Researcher: The target is the Type I-E CRISPR-associated protein Cas6/Cse3/CasE from Aeromonas.

Target sequence: MIKFYDYPLRLRQTPFQEAYRVHQQLDTLLQEGNNYRFPYCWHHEKSQINNASEVVFRTITQLPIPGEKCTEIDVVEGMDLSFSVRLFNAVNQTAGGSREATFEDIQKRLPNSLKLSGFELLCVTPIEKGKYFVIKPGQSSFPIPYLDVVLTVTVLDVALAEKALAQGIGRRKAFGCGMLRDIEVI

Starting minibinder: RRRRRPILYLFEFEDDGGGGFFILFFYVDVDEDEDEEEIEAKAFEAAKAKLQEKLASGEISRELADQALAELEAFFSDAALELFRRR

The two are predicted to dock like this:
Amino acid sequence: MIKFYDYPLRLRQTPFQEAYRVHQQLDTLLQEGNNYRFPYCWHHEKSQINNASEVVFRTITQLPIPGEKCTEIDVVEGMDLSFSVRLFNAVNQTAGGSREATFEDIQKRLPNSLKLSGFELLCVTPIEKGKYFVIKPGQSSFPIPYLDVVLTVTVLDVALAEKALAQGIGRRKAFGCGMLRDIEVI
Amino acid sequence: RRRRRPILYLFEFEDDGGGGFFILFFYVDVDEDEDEEEIEAKAFEAAKAKLQEKLASGEISRELADQALAELEAFFSDAALELFRRR
């Protein structure tokens, strides 16, 4: 059994929101006033709201604030699930640096990556690719290339799958990748 | 279970004295039929009240509070600020 809470937020869009600033604000919100580390993941929603950005963050801790959306899933081995996820879409190159991953790169690597998260991959459906920025203080910016996909998976390991559902999968989770959204039990 | 729903806001402001920042976290309850300008007027009222709490507690200086208020006024639309002033 896994239970988690999603909180949609509006952030000001001026100056331009960067993934580092979102991460800082969420860390401050979730760690302020106690020493607990709060496991969380987040996703930047596509939004048409004037002058605001929309973010949803997920935690296993119910916060003393209104507006949560609670999800509860009885995770069992062999269960089939479908969900959307934003994947960090880069590969390291032998000569140094990184490049944007092709779909072939994703198909080659994703099955093993999902096994580490407690899932067997059944199907990948690409939705959209894009990029956004990380700007650390005193450093040059770099993009986060991403690929949004729908995944259909089978649960191989309940404990790992529960952790993935609550905390996300893959790289760059601190910068808005990896949150499992629109989860359906098949 | 209420008919109204909360909208959560998280605003960050730079603290020019230390290279850090402070945040305002607040929410407003909105009715199903309120338009975005009405929501923004409520959000400005809530944000301003939260800013005054930080000033009164000494968490921020008057200079920082004045700067943050100007940034709030620039963030919200003129129409929303006009609605706020009428209330």

All structures and binding effects here are model predictions, so experiments might show something different.

What happens with the binder swaps L8F, Y9R, F13S and E14D? In the first strand, Leu8 packs against target Tyr7, Leu9 and Pro66, while Tyr9, Phe13 and Glu14 contact target Arg10, Arg12 and Arg21, respectively.

Modeller: This mutant is expected to hurt binding badly, and it has no reliable pose. Arg9 may repel target Arg10, but the swaps cannot be judged separately.

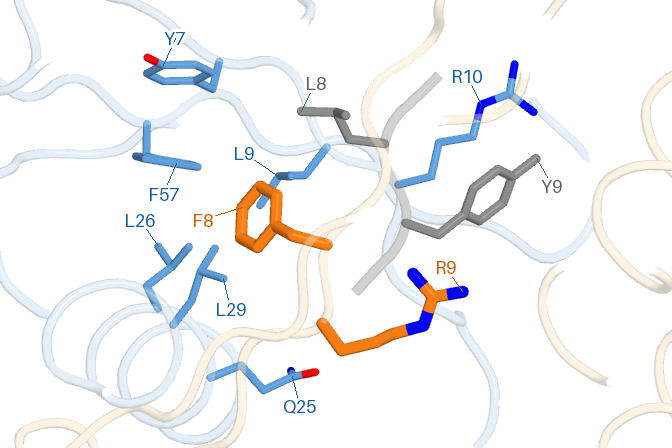
L8F and Y9R overlaid on the starting pose near target Leu9 and Arg10, with old side chains gray, new ones orange and target residues blue. Each close-up shows one of several predicted models, with close polar atoms joined by dashes; the text goes by what most predictions agree on, which may be fewer bonds.

Researcher: What about P6I, L8N, Y27W and I39V? Binder Pro6, Leu8 and second-strand Tyr27 all touch target Pro66. Ile39, in the first helix, grazes target Arg10.

Modeller: They are expected to help, and this becomes the working design. Ile6 and Trp27 still meet Pro66, while Val39 makes no lasting contact. Asn8 adds hydrogen bonds to the backbone of target Pro8 and Pro66. That may anchor the strand, though the credit is shared.

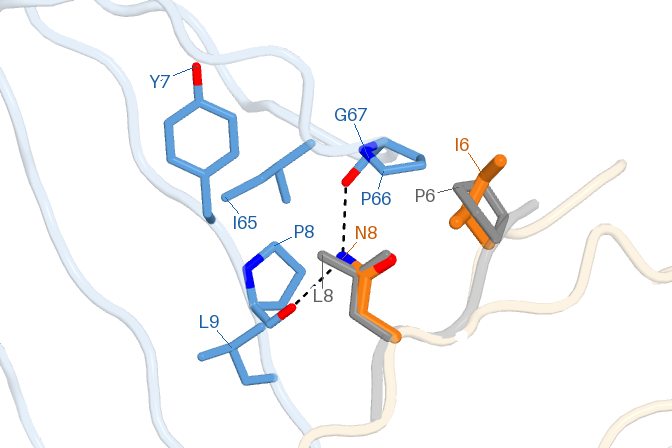
L8N and P6I beside target Pro8, Leu9 and Pro66.

Researcher: And E71A? Glu71, in the binder's second helix, forms a salt bridge with target Arg12.

Modeller: It is expected to hurt. Alanine hardly reaches Arg12, and losing the charge pairing is the likely cost.

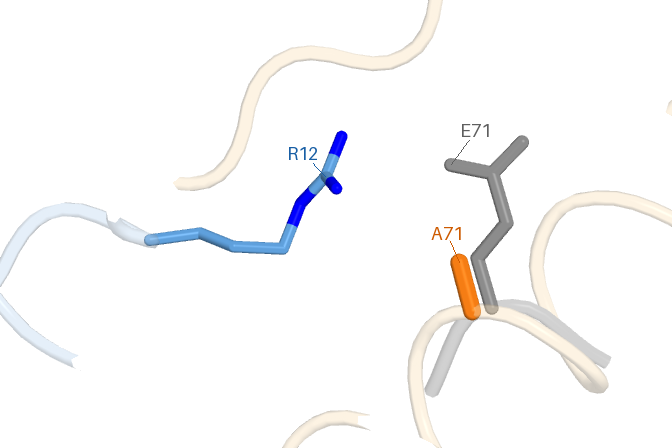
E71A beside target Arg12.

Researcher: How do N8Y, Y9E, E12Y and F25L fare? Binder Asn8 bonds to the target backbone, Tyr9 lies against target Arg10, Glu12 pairs with target Arg21, and Phe25 covers target Leu29, Ile65 and Pro66.

Modeller: Expect them to hurt severely. No dependable pose emerges, perhaps because polar anchors and hydrophobic packing are disturbed together.

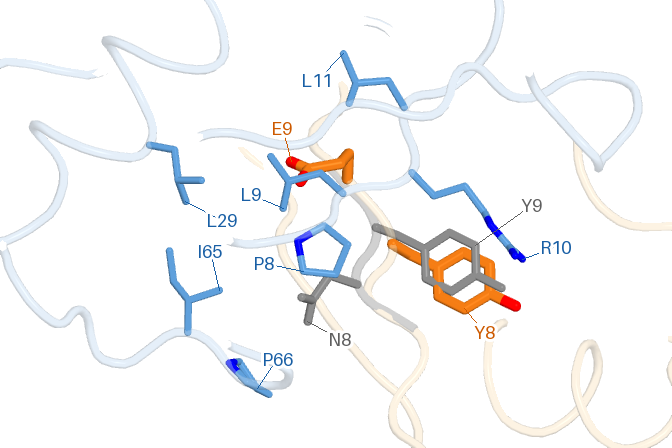
N8Y and Y9E overlaid on the working design's pose near target Pro8, Arg10 and Pro66.

Researcher: What does F11Y do? The binder's Phe11 rests against target Leu11 and Arg12.

Modeller: Predicted binding is essentially unchanged, so Phe11 stays. Tyrosine loses the Leu11 contact but still meets Arg12, suggesting either ring serves.

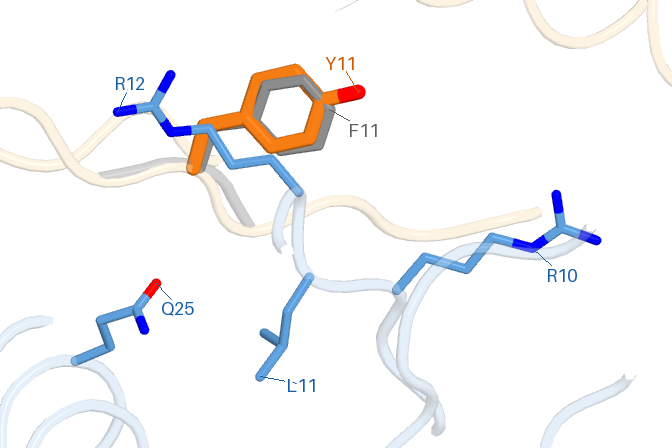
F11Y near target Leu11 and Arg12.

Researcher: And F75S? Phe75, in the binder's second helix, packs against target Arg12.

Modeller: That swap is expected to help and joins the working design. Ser75 hydrogen-bonds to Arg12 through backbone, and binder Leu10 gains a backbone bond to the same residue. The smaller side chain may let Arg12 settle against the binder's strand.

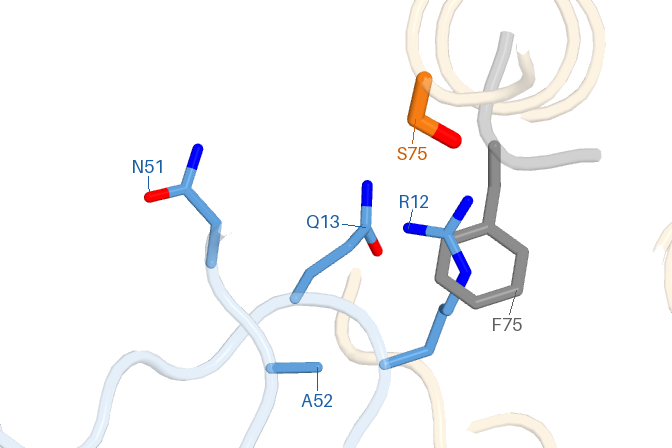
F75S near target Arg12 and Asn51.

Researcher: What about E12Q, F21M, F25L and F76Y? Binder Glu12 engages target Arg21 and Gln25. Phe21 touches target Gln24 and Thr28, Phe25 touches target Leu29 and Ile65, and loop residue Phe76 brushes target Arg12.

Modeller: Together they are expected to hurt considerably. Gln12 bonds to Gln24 but loses the Arg21 salt bridge, and Leu25 loses Leu29. Met21 and Tyr76 keep similar contacts, so the first two losses seem likelier causes.

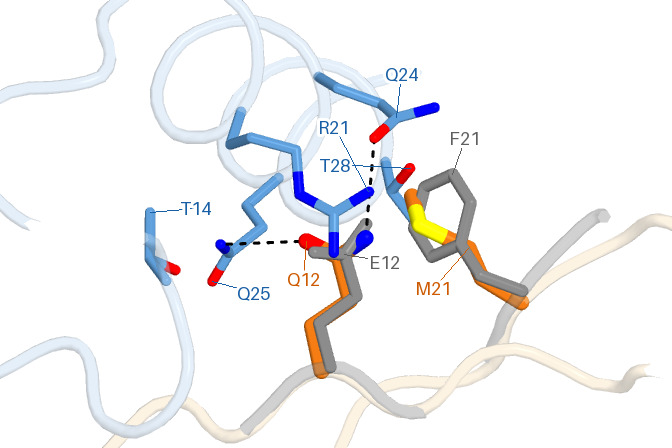
E12Q and F21M near target Arg21, Gln24 and Thr28.

Researcher: And E40R? In the binder's first helix, Glu40 makes a salt bridge with target Arg12.

Modeller: This is expected to hurt greatly, leaving no trustworthy pose. The charge reversal probably turns attraction into repulsion.

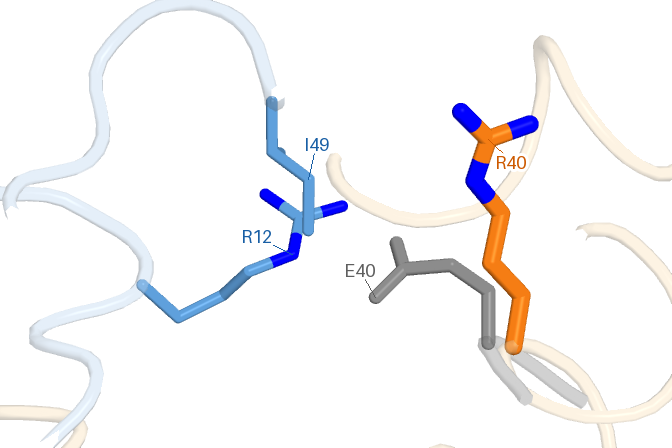
E40R overlaid on the working design's pose near target Arg12 and Ile49.

Researcher: What of I7L? The binder's Ile7 lies against target Arg10.

Modeller: It is expected to hurt a great deal. Leu7 only skims Arg10, although binder Glu40 gains a salt bridge there. Isoleucine's branching near the backbone may suit the strand better, but the contacts hardly explain so large a drop.

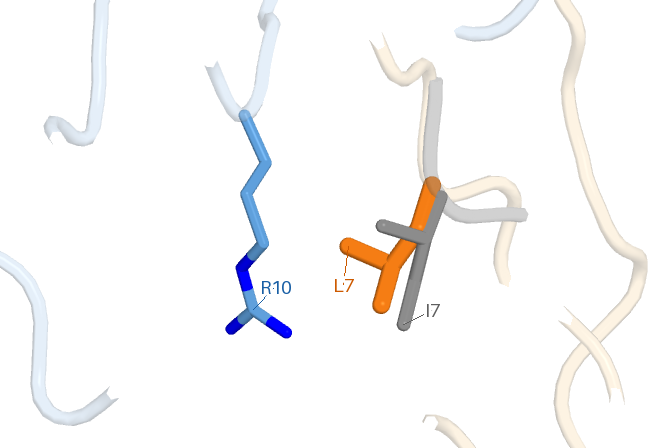
I7L beside target Arg10.

Researcher: How about I6P, N8P, E34A and S75Y? Binder Ile6 touches target Pro66, Asn8 bonds to the target backbone, and Ser75 bonds to target Arg12. Glu34, in a loop, has no regular contact.

Modeller: The set is expected to hurt heavily. Pro6 still touches Pro66 and Ala34 stays clear, but Pro8 lacks asparagine's side-chain bonds. Tyr75 packs against target Arg12 and Asn51, while binder Glu40 loses its salt bridge. Prolines may also strain the strand.

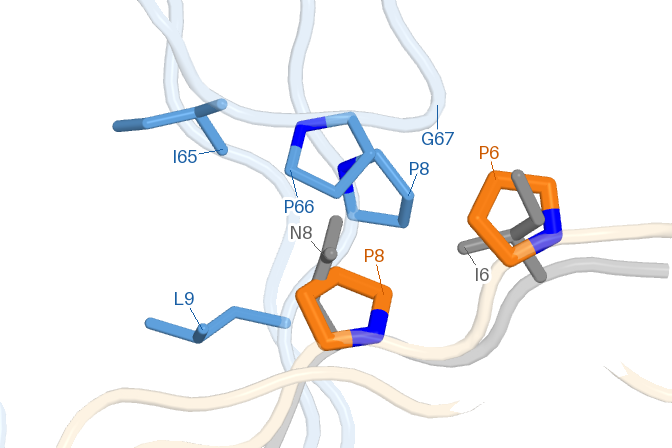
N8P and I6P near target Pro8, Leu9 and Pro66.

Researcher: And I6E, N8V, F21V and F25V? Binder Ile6 and Asn8 meet target Pro66, while the phenylalanines cover target Gln24, Thr28, Leu29 and Ile65.

Modeller: These are expected to hurt sharply. Glu6 and Val8 keep touching Pro66, but asparagine's side-chain bonds vanish. Val21 and Val25 lose nearly all contact, so valine seems too short to span the gap.

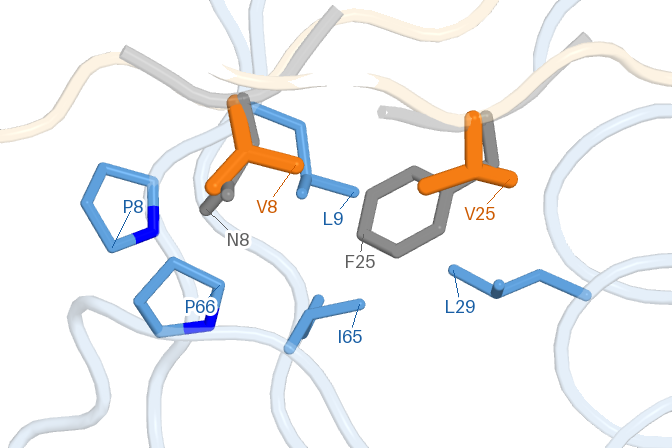
N8V and F25V near target Leu29, Ile65 and Pro66.

Researcher: What happens with Q52E? Gln52, in the binder's first helix, has no consistent target contact.

Modeller: It is expected to help, so the working design takes Glu52. This residue also stays off the target, although binder Leu10 regains packing against target Leu29. The contacts offer no clear explanation.

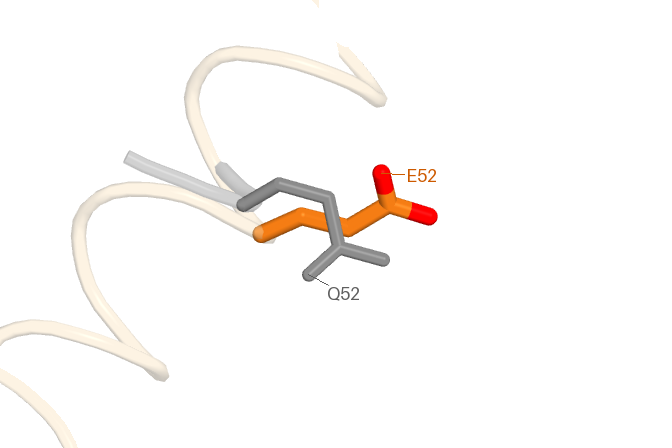
Q52E, with no target residue close enough to draw.

Researcher: What about N8L, L10A, F11G and I23L? Binder Asn8 bonds to the target backbone, and Leu10 packs against target Leu11, Gln25 and Leu29. Phe11 meets target Arg12 and Gln13, and Ile23 meets target Thr28 and Leu29.

Modeller: This mutant is expected to hurt substantially. Leu8 trades side-chain bonds for packing, and Leu23 adds Gln25. Ala10 keeps only backbone bonds, and Gly11 makes little contact. Strand pairing probably needs side-chain packing to support it.

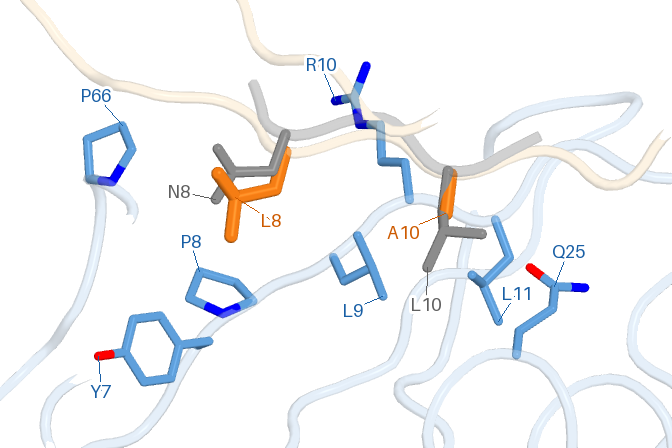
N8L and L10A near target Leu9, Leu11 and Gln25.

Researcher: And W27F? The binder's Trp27 sits against target Pro66.

Modeller: That is expected to hurt markedly, and no convincing pose is found. The starting design had a pose with tyrosine here, so phenylalanine may lack the reach or polar group that both other rings offer.

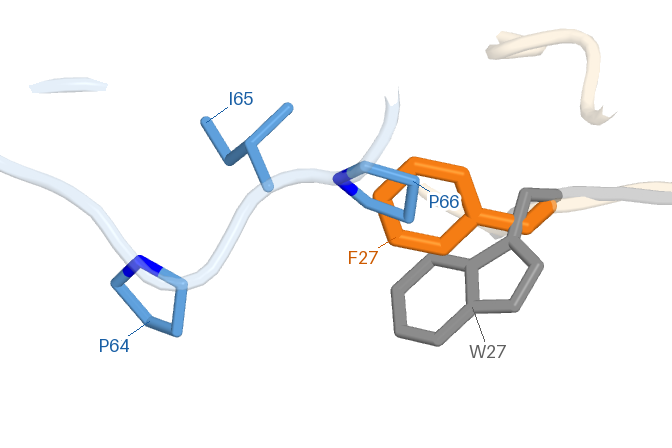
W27F overlaid on the working design's pose near target Pro64, Ile65 and Pro66.

Researcher: How do I7M, E12D, I23L and E71D fare? Binder Ile7 touches target Arg10, and Glu12 engages target Gln13, Arg21 and Gln25. Ile23 touches target Thr28 and Leu29, and Glu71 now just grazes target Gln13.

Modeller: They are expected to hurt strongly. Met7 keeps Arg10, but Asp12 loses the backbone bond to Gln13, Leu23 loses Leu29, and Asp71 falls out of contact. Several small losses may add up.

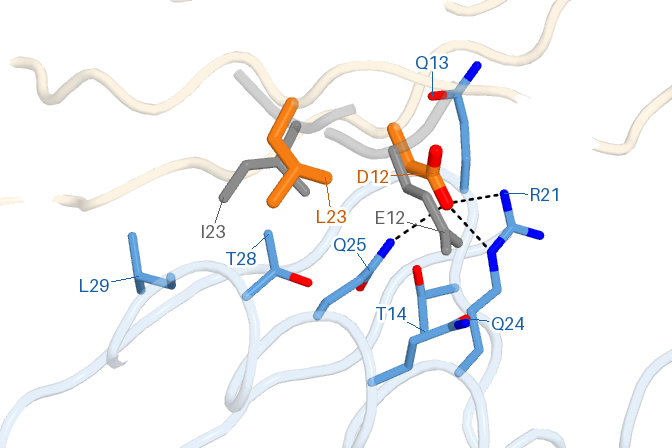
E12D and I23L near target Arg21, Gln25 and Thr28.

Researcher: Which design comes out best, and what does this target want?

Modeller: The best carries P6I, L8N, Y27W, I39V, Q52E and F75S. It is predicted to bind far better than the start, with a confidently modelled interface.

Final sequence: RRRRRIINYLFEFEDDGGGGFFILFFWVDVDEDEDEEEVEAKAFEAAKAKLEEKLASGEISRELADQALAELEASFSDAALELFRRR

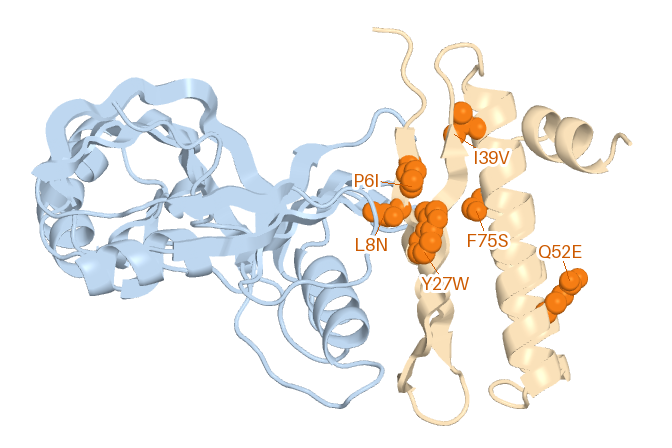
The final complex, with the target pale blue, the binder pale orange and side chains changed from the start as orange spheres.

The predictions favor a binder strand that pairs with the target backbone at Arg10 and Arg12. Along it, they favor Ile7, a hydrogen-bonding Asn8, a hydrophobic Leu10 and aromatic rings at 9 and 11. On the second strand, bulky Phe21, Ile23, Phe25 and Trp27 cover the target from Gln24 to Leu29 and around Ile65 and Pro66. Several of these preferences rest only on combined swaps.

Acidic binder residues suit the target's arginines, with Glu12 facing Arg21 and Glu40 facing Arg12. The predictions also favor keeping Glu71 and a small serine at 75. They argue against positive charge at binder position 40, against shrinking the packing side chains, and against assuming that similar residues are interchangeable at 7 and 27.